The starting design was a nanobody modelled against a HigA family addiction module antidote protein from Bifidobacterium, resting on a largely helical patch mainly through its CDR2 and CDR3 loops.

Target sequence: MFDSSTTTDETTSVVSDNTKSMSPAHDSPASANETAGVAMTDLLSTPGEILEEEFLSPLGISHYRLAKSIGVSQSAISDIIHGRRAITARMSLLLGMALGTGPHFWMNLQSTYDLKKAEAEGIPTIEPLIRKNA

Starting nanobody: EVQLVESGGGLVQAGGSLRLSCAASGFTDKLPMSYWYRQAPGKEREWVAAIFIKGLTDYADSVKGRFTISRDNSKNTVYLQMNSLKPEDTAVYYCNVRRAGSKNDIEDYWGQGTQVTVSS

Predicted complex (target, then binder):
């Protein structure tokens, strides 16, 4: 029984969980996981991929030119591009100034990516200590 | 040769909706990165929304959940659907497109803007 519907904002890390068991065999629920037309969501975009594919390549900005502009090493830029290094608050400010985005843009992309990745890897349900709205 | 023409602005009551269009001409391929900005009287122009080449979108905090940017590459047109409008949304809305120019230049194109007025 199972599943959550797939949204357009993440690729499907399938999460199998265990549920109750009770009745005789029943196949999966009615399929609600049609994802036609979402090929780009199959390639979960890291902030580095967004930096390269949406900013640097289309604008003709080399990794060297970006690194020089914001005063960091090329390896720092390469590590971000390839997903080996997260974008920090300091880097978000530098990239925002260089690329004309706001100071929060890159940090928001990074935090959104980190949350979706953590959710895809599995987070247990817990009982809240503070209850909101009832 | 590139021209951006915004339309769809007007007067609307708070809580209402408007859909802005930005018709782009002079592009031979898909539209590049496309943006909406707005400028209220006496204020600096501020970013509102972006749609990137691969279809990812982002929004300013003040409009997130109320505004939706979209694009129709067959018409070279970018849209901004604005719902739950507030008086604070009153501004001239500008379409902006950026692409690589020659020799590491960045080309930055703006429309003339469309007025949105939200009455309380």
């Amino acid at each position: 029984m199972f599943d959550s519907s797939t949204t357009t904002d993440e690729t499907t890390s399938v999460v199998s969980d265990n549920t109750k068991s009770m009745s005789p065999a029943h196949d999966s629920p009615a399929s609600a996981n049609e994802t036609a037309g979402v090929a780009m969501t199959d390639l979960l975009s890291t902030p580095g991929e967004i930096l390269e594919e949406e900013f640097l390549s289309p604008l003709g900005i080399s990794h060297y030119r970006l690194a020089k502009s914001i005063g960091v090493s090329q390896s720092a830029i390469s590590d971000i591009i390839h997903g080996r290094r997260a974008i920090t608050a300091r880097m978000s400010l530098l990239l925002g100034m260089a690329l004309g985005t706001g100071p929060h843009f890159w940090m928001n992309l990074q935090s959104t990516y980190d949350l979706k990745k953590a959710e895809a890897e599995g987070i247990p349900t817990i009982e809240p200590l503070i209850r909101k709205n009832a | 040769e590139v021209q951006l023409v915004e339309s769809g602005g007007g007067l609307v009551q708070a809580g209402g909706s408007l859909r802005l269009s930005c018709a782009a001409s002079g592009f031979t391929d898909k539209l590049p990165m496309s943006y909406w900005y707005r400028q209220a009287p006496g204020k600096e122009r501020e970013w509102v929304a972006a749609i990137f080449i691969k279809g990812l979108t982002d929004y300013a905090d003040s409009v997130k959940g109320r505004f939706t940017i979209s694009r129709d590459n067959s018409k070279n047109t970018v849209y901004l659907q604005m719902n739950s409008l507030k008086p604070e949304d009153t501004a001239v809305y500008y379409c902006n497109v950026r692409r690589a120019g020659s020799k590491n230049d960045i080309e930055d194109y703006w429309g003339q803007g469309t007025q949105v007025t939200v009455s309380s």

All structures here are predictions, and every gain or loss in binding was calculated from a modelled interface rather than measured. Numbering runs sequentially along each chain, not by an antibody scheme, and changes always refer to the binder.

In CDR2, the binder's Phe52 lay against the target's Glu54, Phe55 and Phe105. Its Ile53 and Lys54 made backbone hydrogen bonds to the target's Glu54, and Lys54 also formed a salt bridge with the target's Glu53. Met33 in CDR1 and Ala100 and Ile106 in CDR3 gathered around the target's Leu59.

The first step paired Leu56Asp with Asp105Ala, and computed binding went down. The binder's Leu56 had rested on the target's Met40 and Ile50, while its Asp105 had no lasting contact. A charge probably suits those greasy neighbors poorly, but the variant could not be placed reliably and neither change was tested alone.

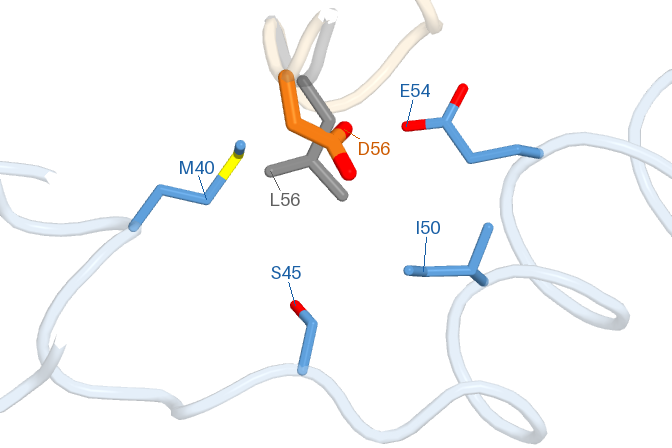
Leu56Asp on the earlier pose near target Met40, Ile50 and Glu54, with the old side chain gray, the new one orange and the target blue. In every panel, a dashed line is a polar contact in that particular model; some don't hold up in repeat predictions, and the text doesn't count them.

Leu56Ser with Ala100Ile was predicted to weaken binding greatly. Serine offers little nonpolar surface to the target's Met40 and Ile50, and isoleucine puts a branched side chain where alanine met the target's Leu59. With no dependable pose, either could have been responsible.

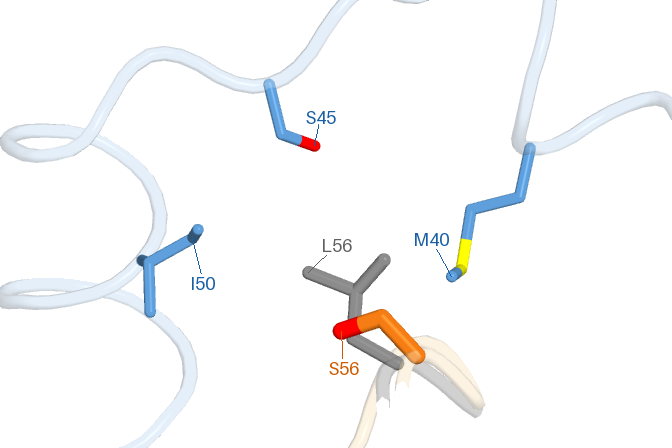
Leu56Ser on the earlier pose, near target Met40, Ser45 and Ile50.

Next came Phe52Tyr and Asp58Asn, which together were predicted to strengthen binding. The binder adopted a different pose, yet Tyr52 kept the old ring's three partners. Asn58 still lay against the target's Phe105 and gained a hydrogen bond to the backbone of the target's Thr101. An amide can donate such a bond where a carboxylate cannot, which may have helped, though the credit belongs to the pair. Both were carried forward in the running best.

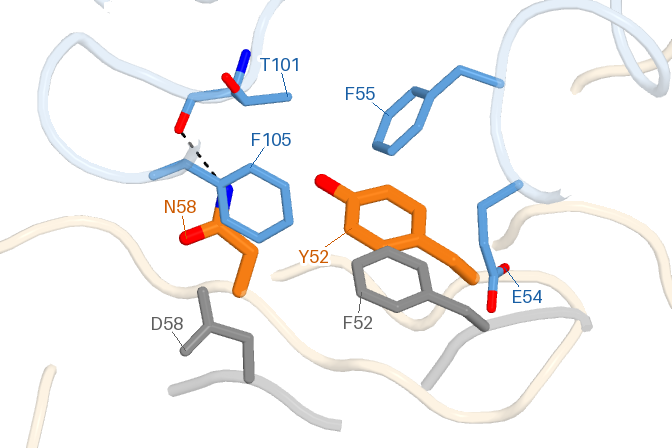
Phe52Tyr and Asp58Asn with target Glu54, Phe55, Thr101 and Phe105.

With Asn58Gly, computed binding fell sharply. No reliable pose emerged, but glycine has no side chain to bond with the target's Thr101 or cover its Phe105, so both contacts were presumably forfeited.

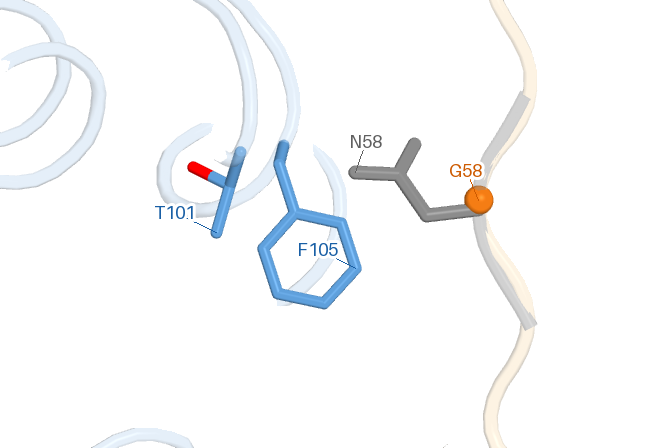
Asn58Gly on the earlier pose, beside target Thr101 and Phe105.

Thr57Phe combined with Asn58Asp was predicted to diminish binding severely. The binder's Thr57 had only grazed the target's Phe105, and in a new pose Phe57 met the target's Gly37. Asp58 still touched Phe105 but lacked the bond to Thr101. That fits a need for a donor, although the added ring may also have contributed.

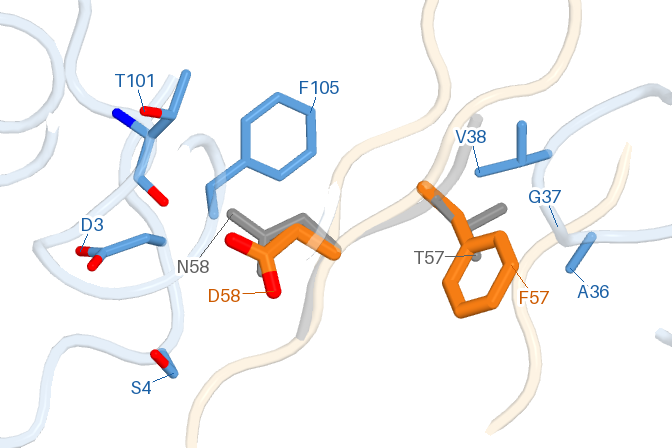
Thr57Phe and Asn58Asp in the new pose, near target Gly37, Thr101 and Phe105.

Ala100Arg left computed binding about level. The pose shifted, and arginine kept alanine's main-chain hydrogen bond with the target's Pro58 and its contact with Leu59, while also reaching Gly60. There was evidently room for a long side chain, but the extra contact brought no benefit and alanine stayed.

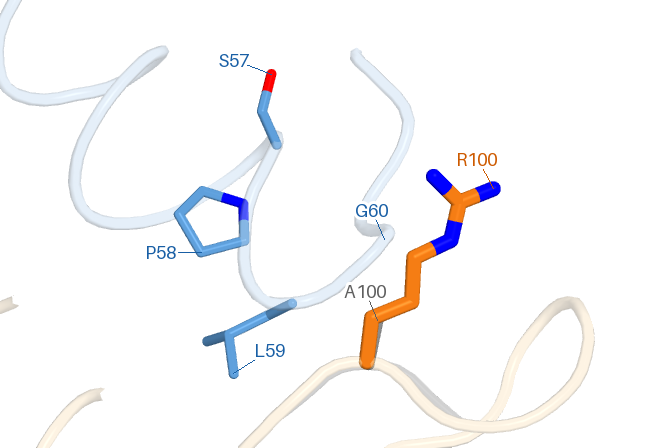
Ala100Arg in the new pose, beside target Pro58, Leu59 and Gly60.

Asn104Gly made little difference to predicted binding. This CDR3 residue bonded to the target's Arg65 through its backbone, and glycine did the same in a shifted pose. The side chain therefore seemed dispensable, though the running best kept it.

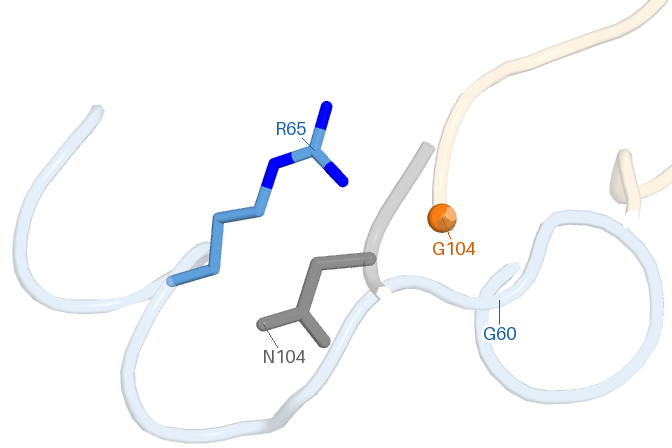
Asn104Gly with target Gly60 and Arg65.

When Leu56Phe was joined by Asn104Ser, computed binding dropped steeply. In the running best, Leu56 nestled against the target's Ile50, Phe105 and Leu109. In a shifted pose, Phe56 kept Ile50 and met Glu54 but lost the other two, while Ser104 preserved the bond to Arg65. The ring is the likelier cause, though it was not isolated.

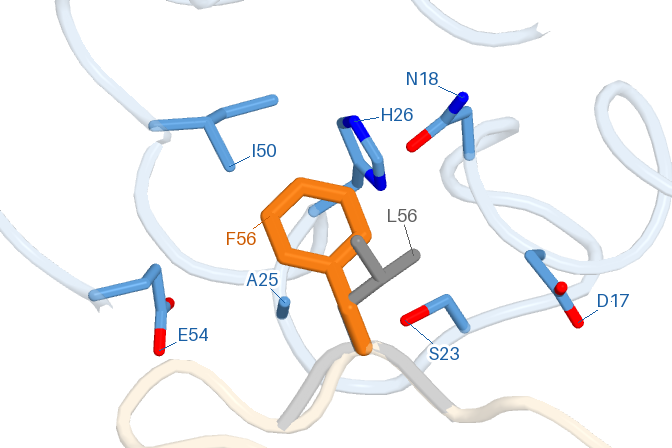
Leu56Phe in the new pose, near target Ile50 and Glu54.

Asn58Leu was predicted to weaken binding substantially. Leucine is close to asparagine in size but cannot donate a side-chain hydrogen bond to the target's Thr101. The pose was uncertain, but the result suggests that nonpolar bulk beside the target's Phe105 was not enough.

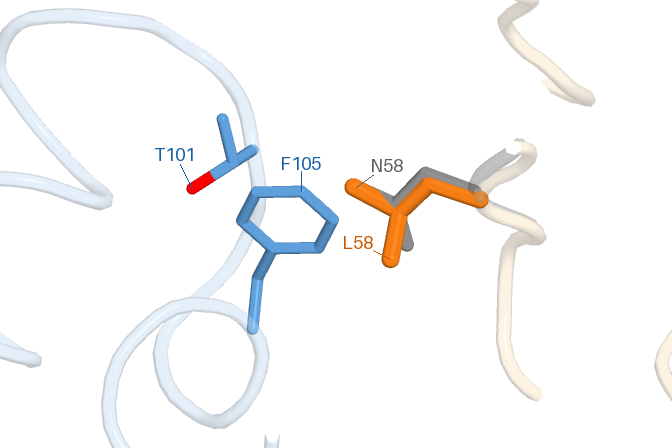
Asn58Leu on the earlier pose, beside target Thr101 and Phe105.

After Ala100Met, computed binding went far down, and no trustworthy pose was found. Alanine had sat against the target's Pro58 and Leu59. Since the longer arginine was tolerated, simple crowding is a poor explanation, and the contacts offer no other.

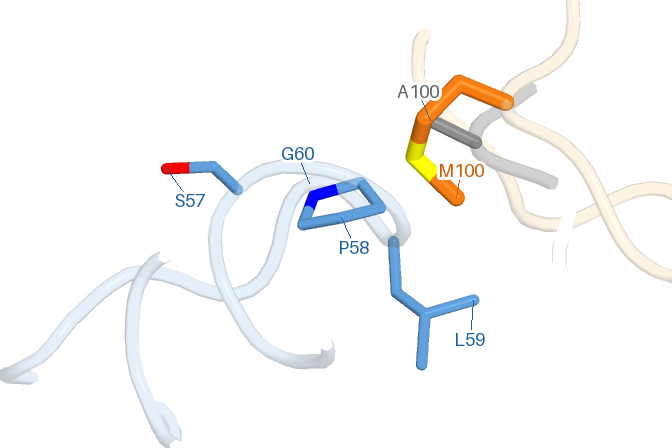
Ala100Met on the earlier pose, near target Pro58, Leu59 and Gly60.

Tyr52Ile and Asn104Leu together were predicted to diminish binding greatly. Isoleucine lacks the flat ring that had spread across the target's Glu54, Phe55 and Phe105, whereas position 104 had relied on its backbone. Losing the ring is a plausible cause, but the variant had no clear pose and leucine may have played a part.

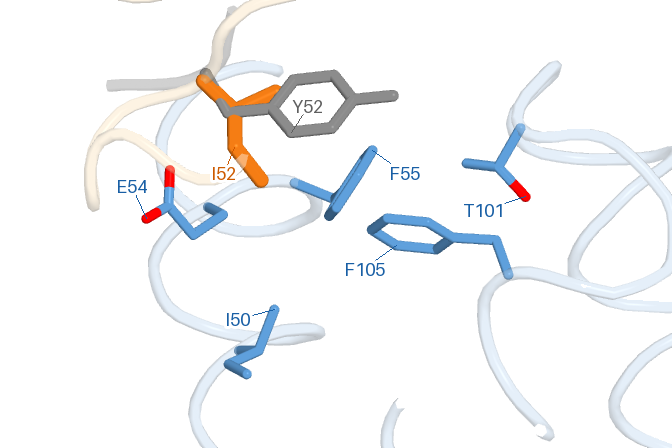
Tyr52Ile on the earlier pose, among target Glu54, Phe55 and Phe105.

The following step combined Asn58Ala with Ala100Trp, and computed binding plunged. Alanine removed the donor to the target's Thr101, and tryptophan brought a rigid double ring beside the target's Leu59. The binder could not be placed with confidence, and the two effects cannot be separated.

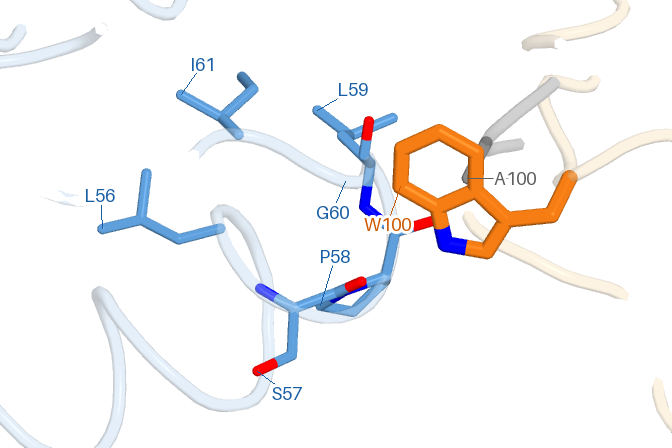
Ala100Trp on the earlier pose, near target Pro58, Leu59 and Ile61.

Lys54Tyr with Asn58Leu was predicted to weaken binding heavily, again without a settled pose. Tyrosine cannot replace lysine's salt bridge to the target's Glu53. However, Asn58Leu had caused a large loss by itself, so this step revealed little about the binder's position 54.

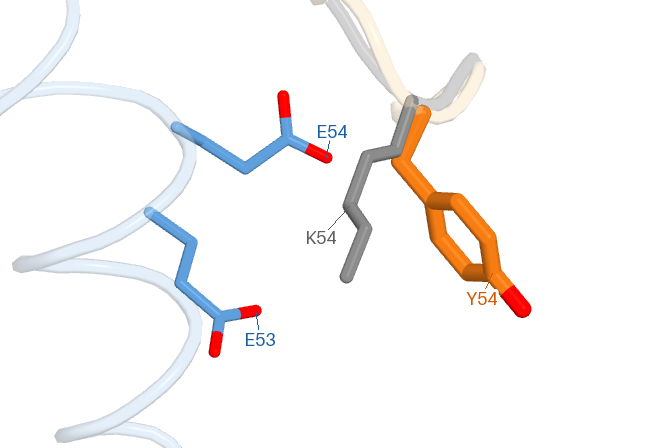
Lys54Tyr on the earlier pose, beside target Glu53 and Glu54.

For Ile53Gly plus Arg98Ala, computed binding went down markedly. The binder's Ile53 had leaned on the target's Pro58, while its Arg98 only brushed the target's Leu59. Glycine might remove that packing and loosen CDR2, or arginine might have supported CDR3, but there was no credible pose to distinguish these ideas.

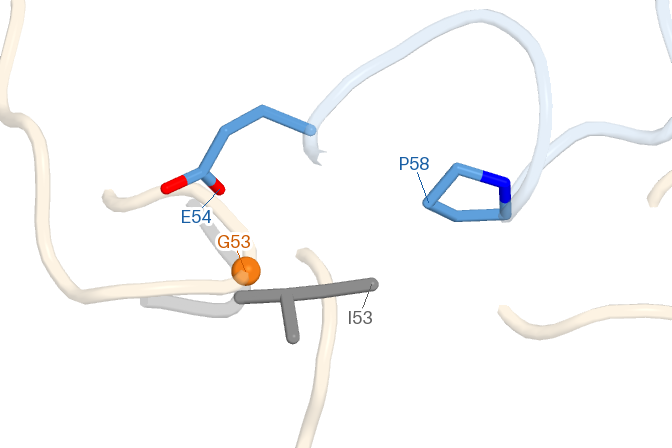
Ile53Gly on the earlier pose, near target Glu54 and Pro58.

Leu56Ile left predicted binding essentially unchanged. In a shifted pose, isoleucine held on to the target's Ile50 and Phe105 but no longer reached Leu109. Either branched aliphatic side chain seemed adequate, and leucine was retained.

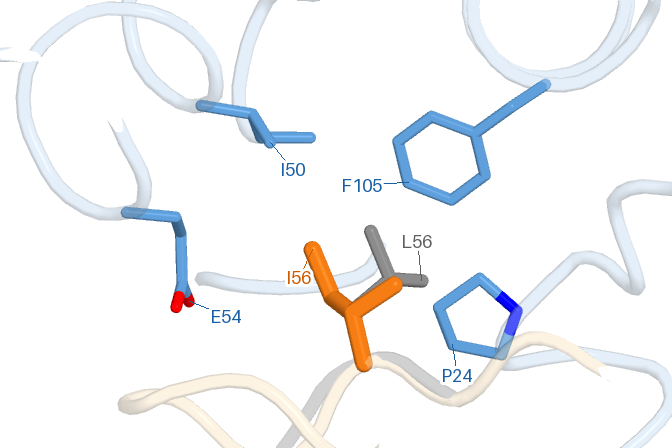
Leu56Ile in the new pose, with target Ile50, Glu54 and Phe105.

Ile53Trp was predicted to boost binding. Tryptophan kept the backbone bond to the target's Glu54 and the contact with Pro58, and now packed against Glu54 too. As the pose shifted, the binder's Leu56 gained packing and a backbone bond with that same glutamate, while its Ala100 lost the bond to the target's Pro58. A closer fit of CDR2 around Glu54 may have outweighed that loss, and this became the running best.

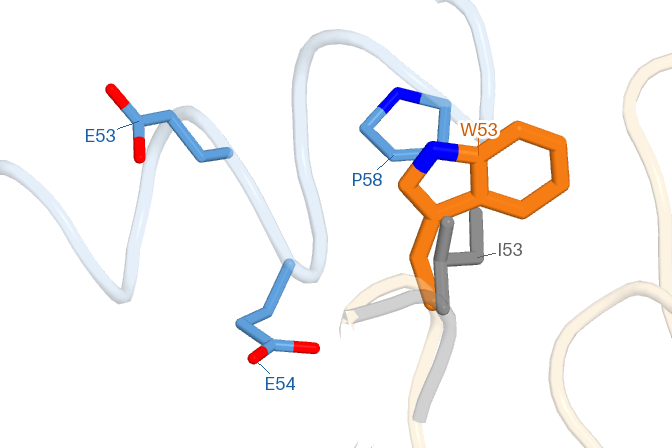
Ile53Trp in the new pose, with target Glu53, Glu54 and Pro58.

With Trp53Ala and Lys54Arg, computed binding held roughly steady. The pose shifted, and even the small Ala53 touched the target's Glu54 and Pro58. Arg54 lay against the target's Glu53 and Glu54 without the salt bridge, and both backbone bonds survived. This suggests that the loop's placement mattered more than the indole or the salt bridge, although the changes could have offset each other. Neither was kept.

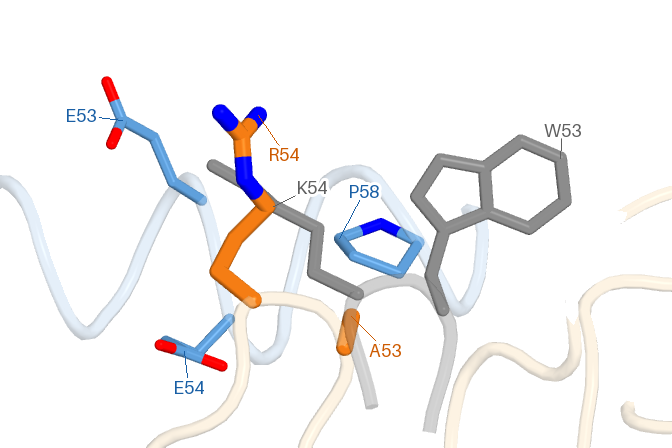
Trp53Ala and Lys54Arg with target Glu53, Glu54 and Pro58.

Asn58Phe sent computed binding sharply down. A ring might seem a natural partner for the target's Phe105, but like glycine and leucine it offers no side-chain donor to Thr101, and it too yielded no convincing pose.

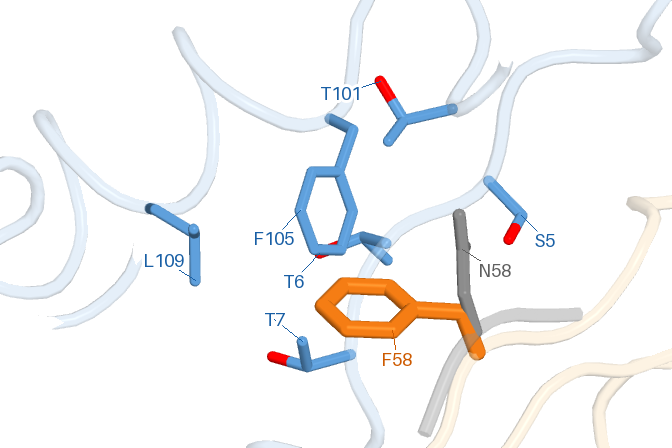
Asn58Phe on the earlier pose, near target Thr101, Phe105 and Leu109.

The best design overall carried Phe52Tyr, Ile53Trp and Asp58Asn, all in CDR2. It was predicted to bind far more strongly than the start, with moderate confidence in its modelled interface.

Final nanobody: EVQLVESGGGLVQAGGSLRLSCAASGFTDKLPMSYWYRQAPGKEREWVAAIYWKGLTNYADSVKGRFTISRDNSKNTVYLQMNSLKPEDTAVYYCNVRRAGSKNDIEDYWGQGTQVTVSS

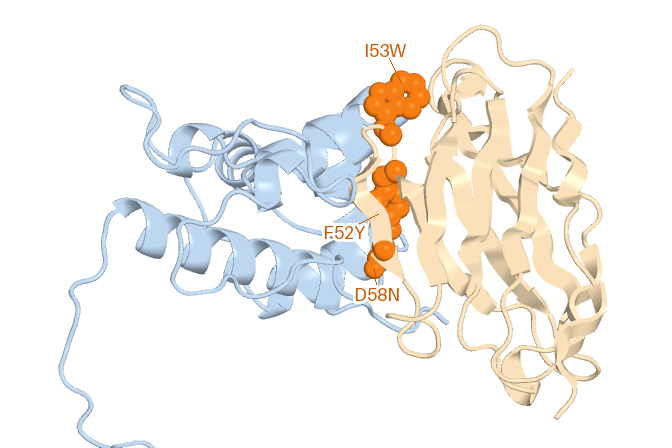
The final complex, with the target pale blue, the binder pale orange and the side chains that differ from the start as orange spheres.

For this target, the predictions favor a CDR2 whose backbone bonds to the target's Glu54 from binder positions 53, 54 and 56. Around that anchor, they favor an aromatic ring at binder position 52 against the target's Phe55 and Phe105, and leucine or isoleucine at 56 against its Ile50 and Phe105. The clearest preference is for asparagine at binder position 58, bonding to the target's Thr101 backbone. Tryptophan is favored over isoleucine at 53, though alanine served as well when arginine replaced Lys54.

Outside CDR2, the binder's Met33, Ala100 and Ile106 cover the target's Leu59, and position 104 needs only its backbone to reach Arg65. The predictions argue against glycine or nonpolar replacements at binder position 58 and against methionine at 100. Less firmly, because these were only tried in pairs, they discourage losing the ring at 52, adding one at 57, or placing polar or aromatic side chains at 56.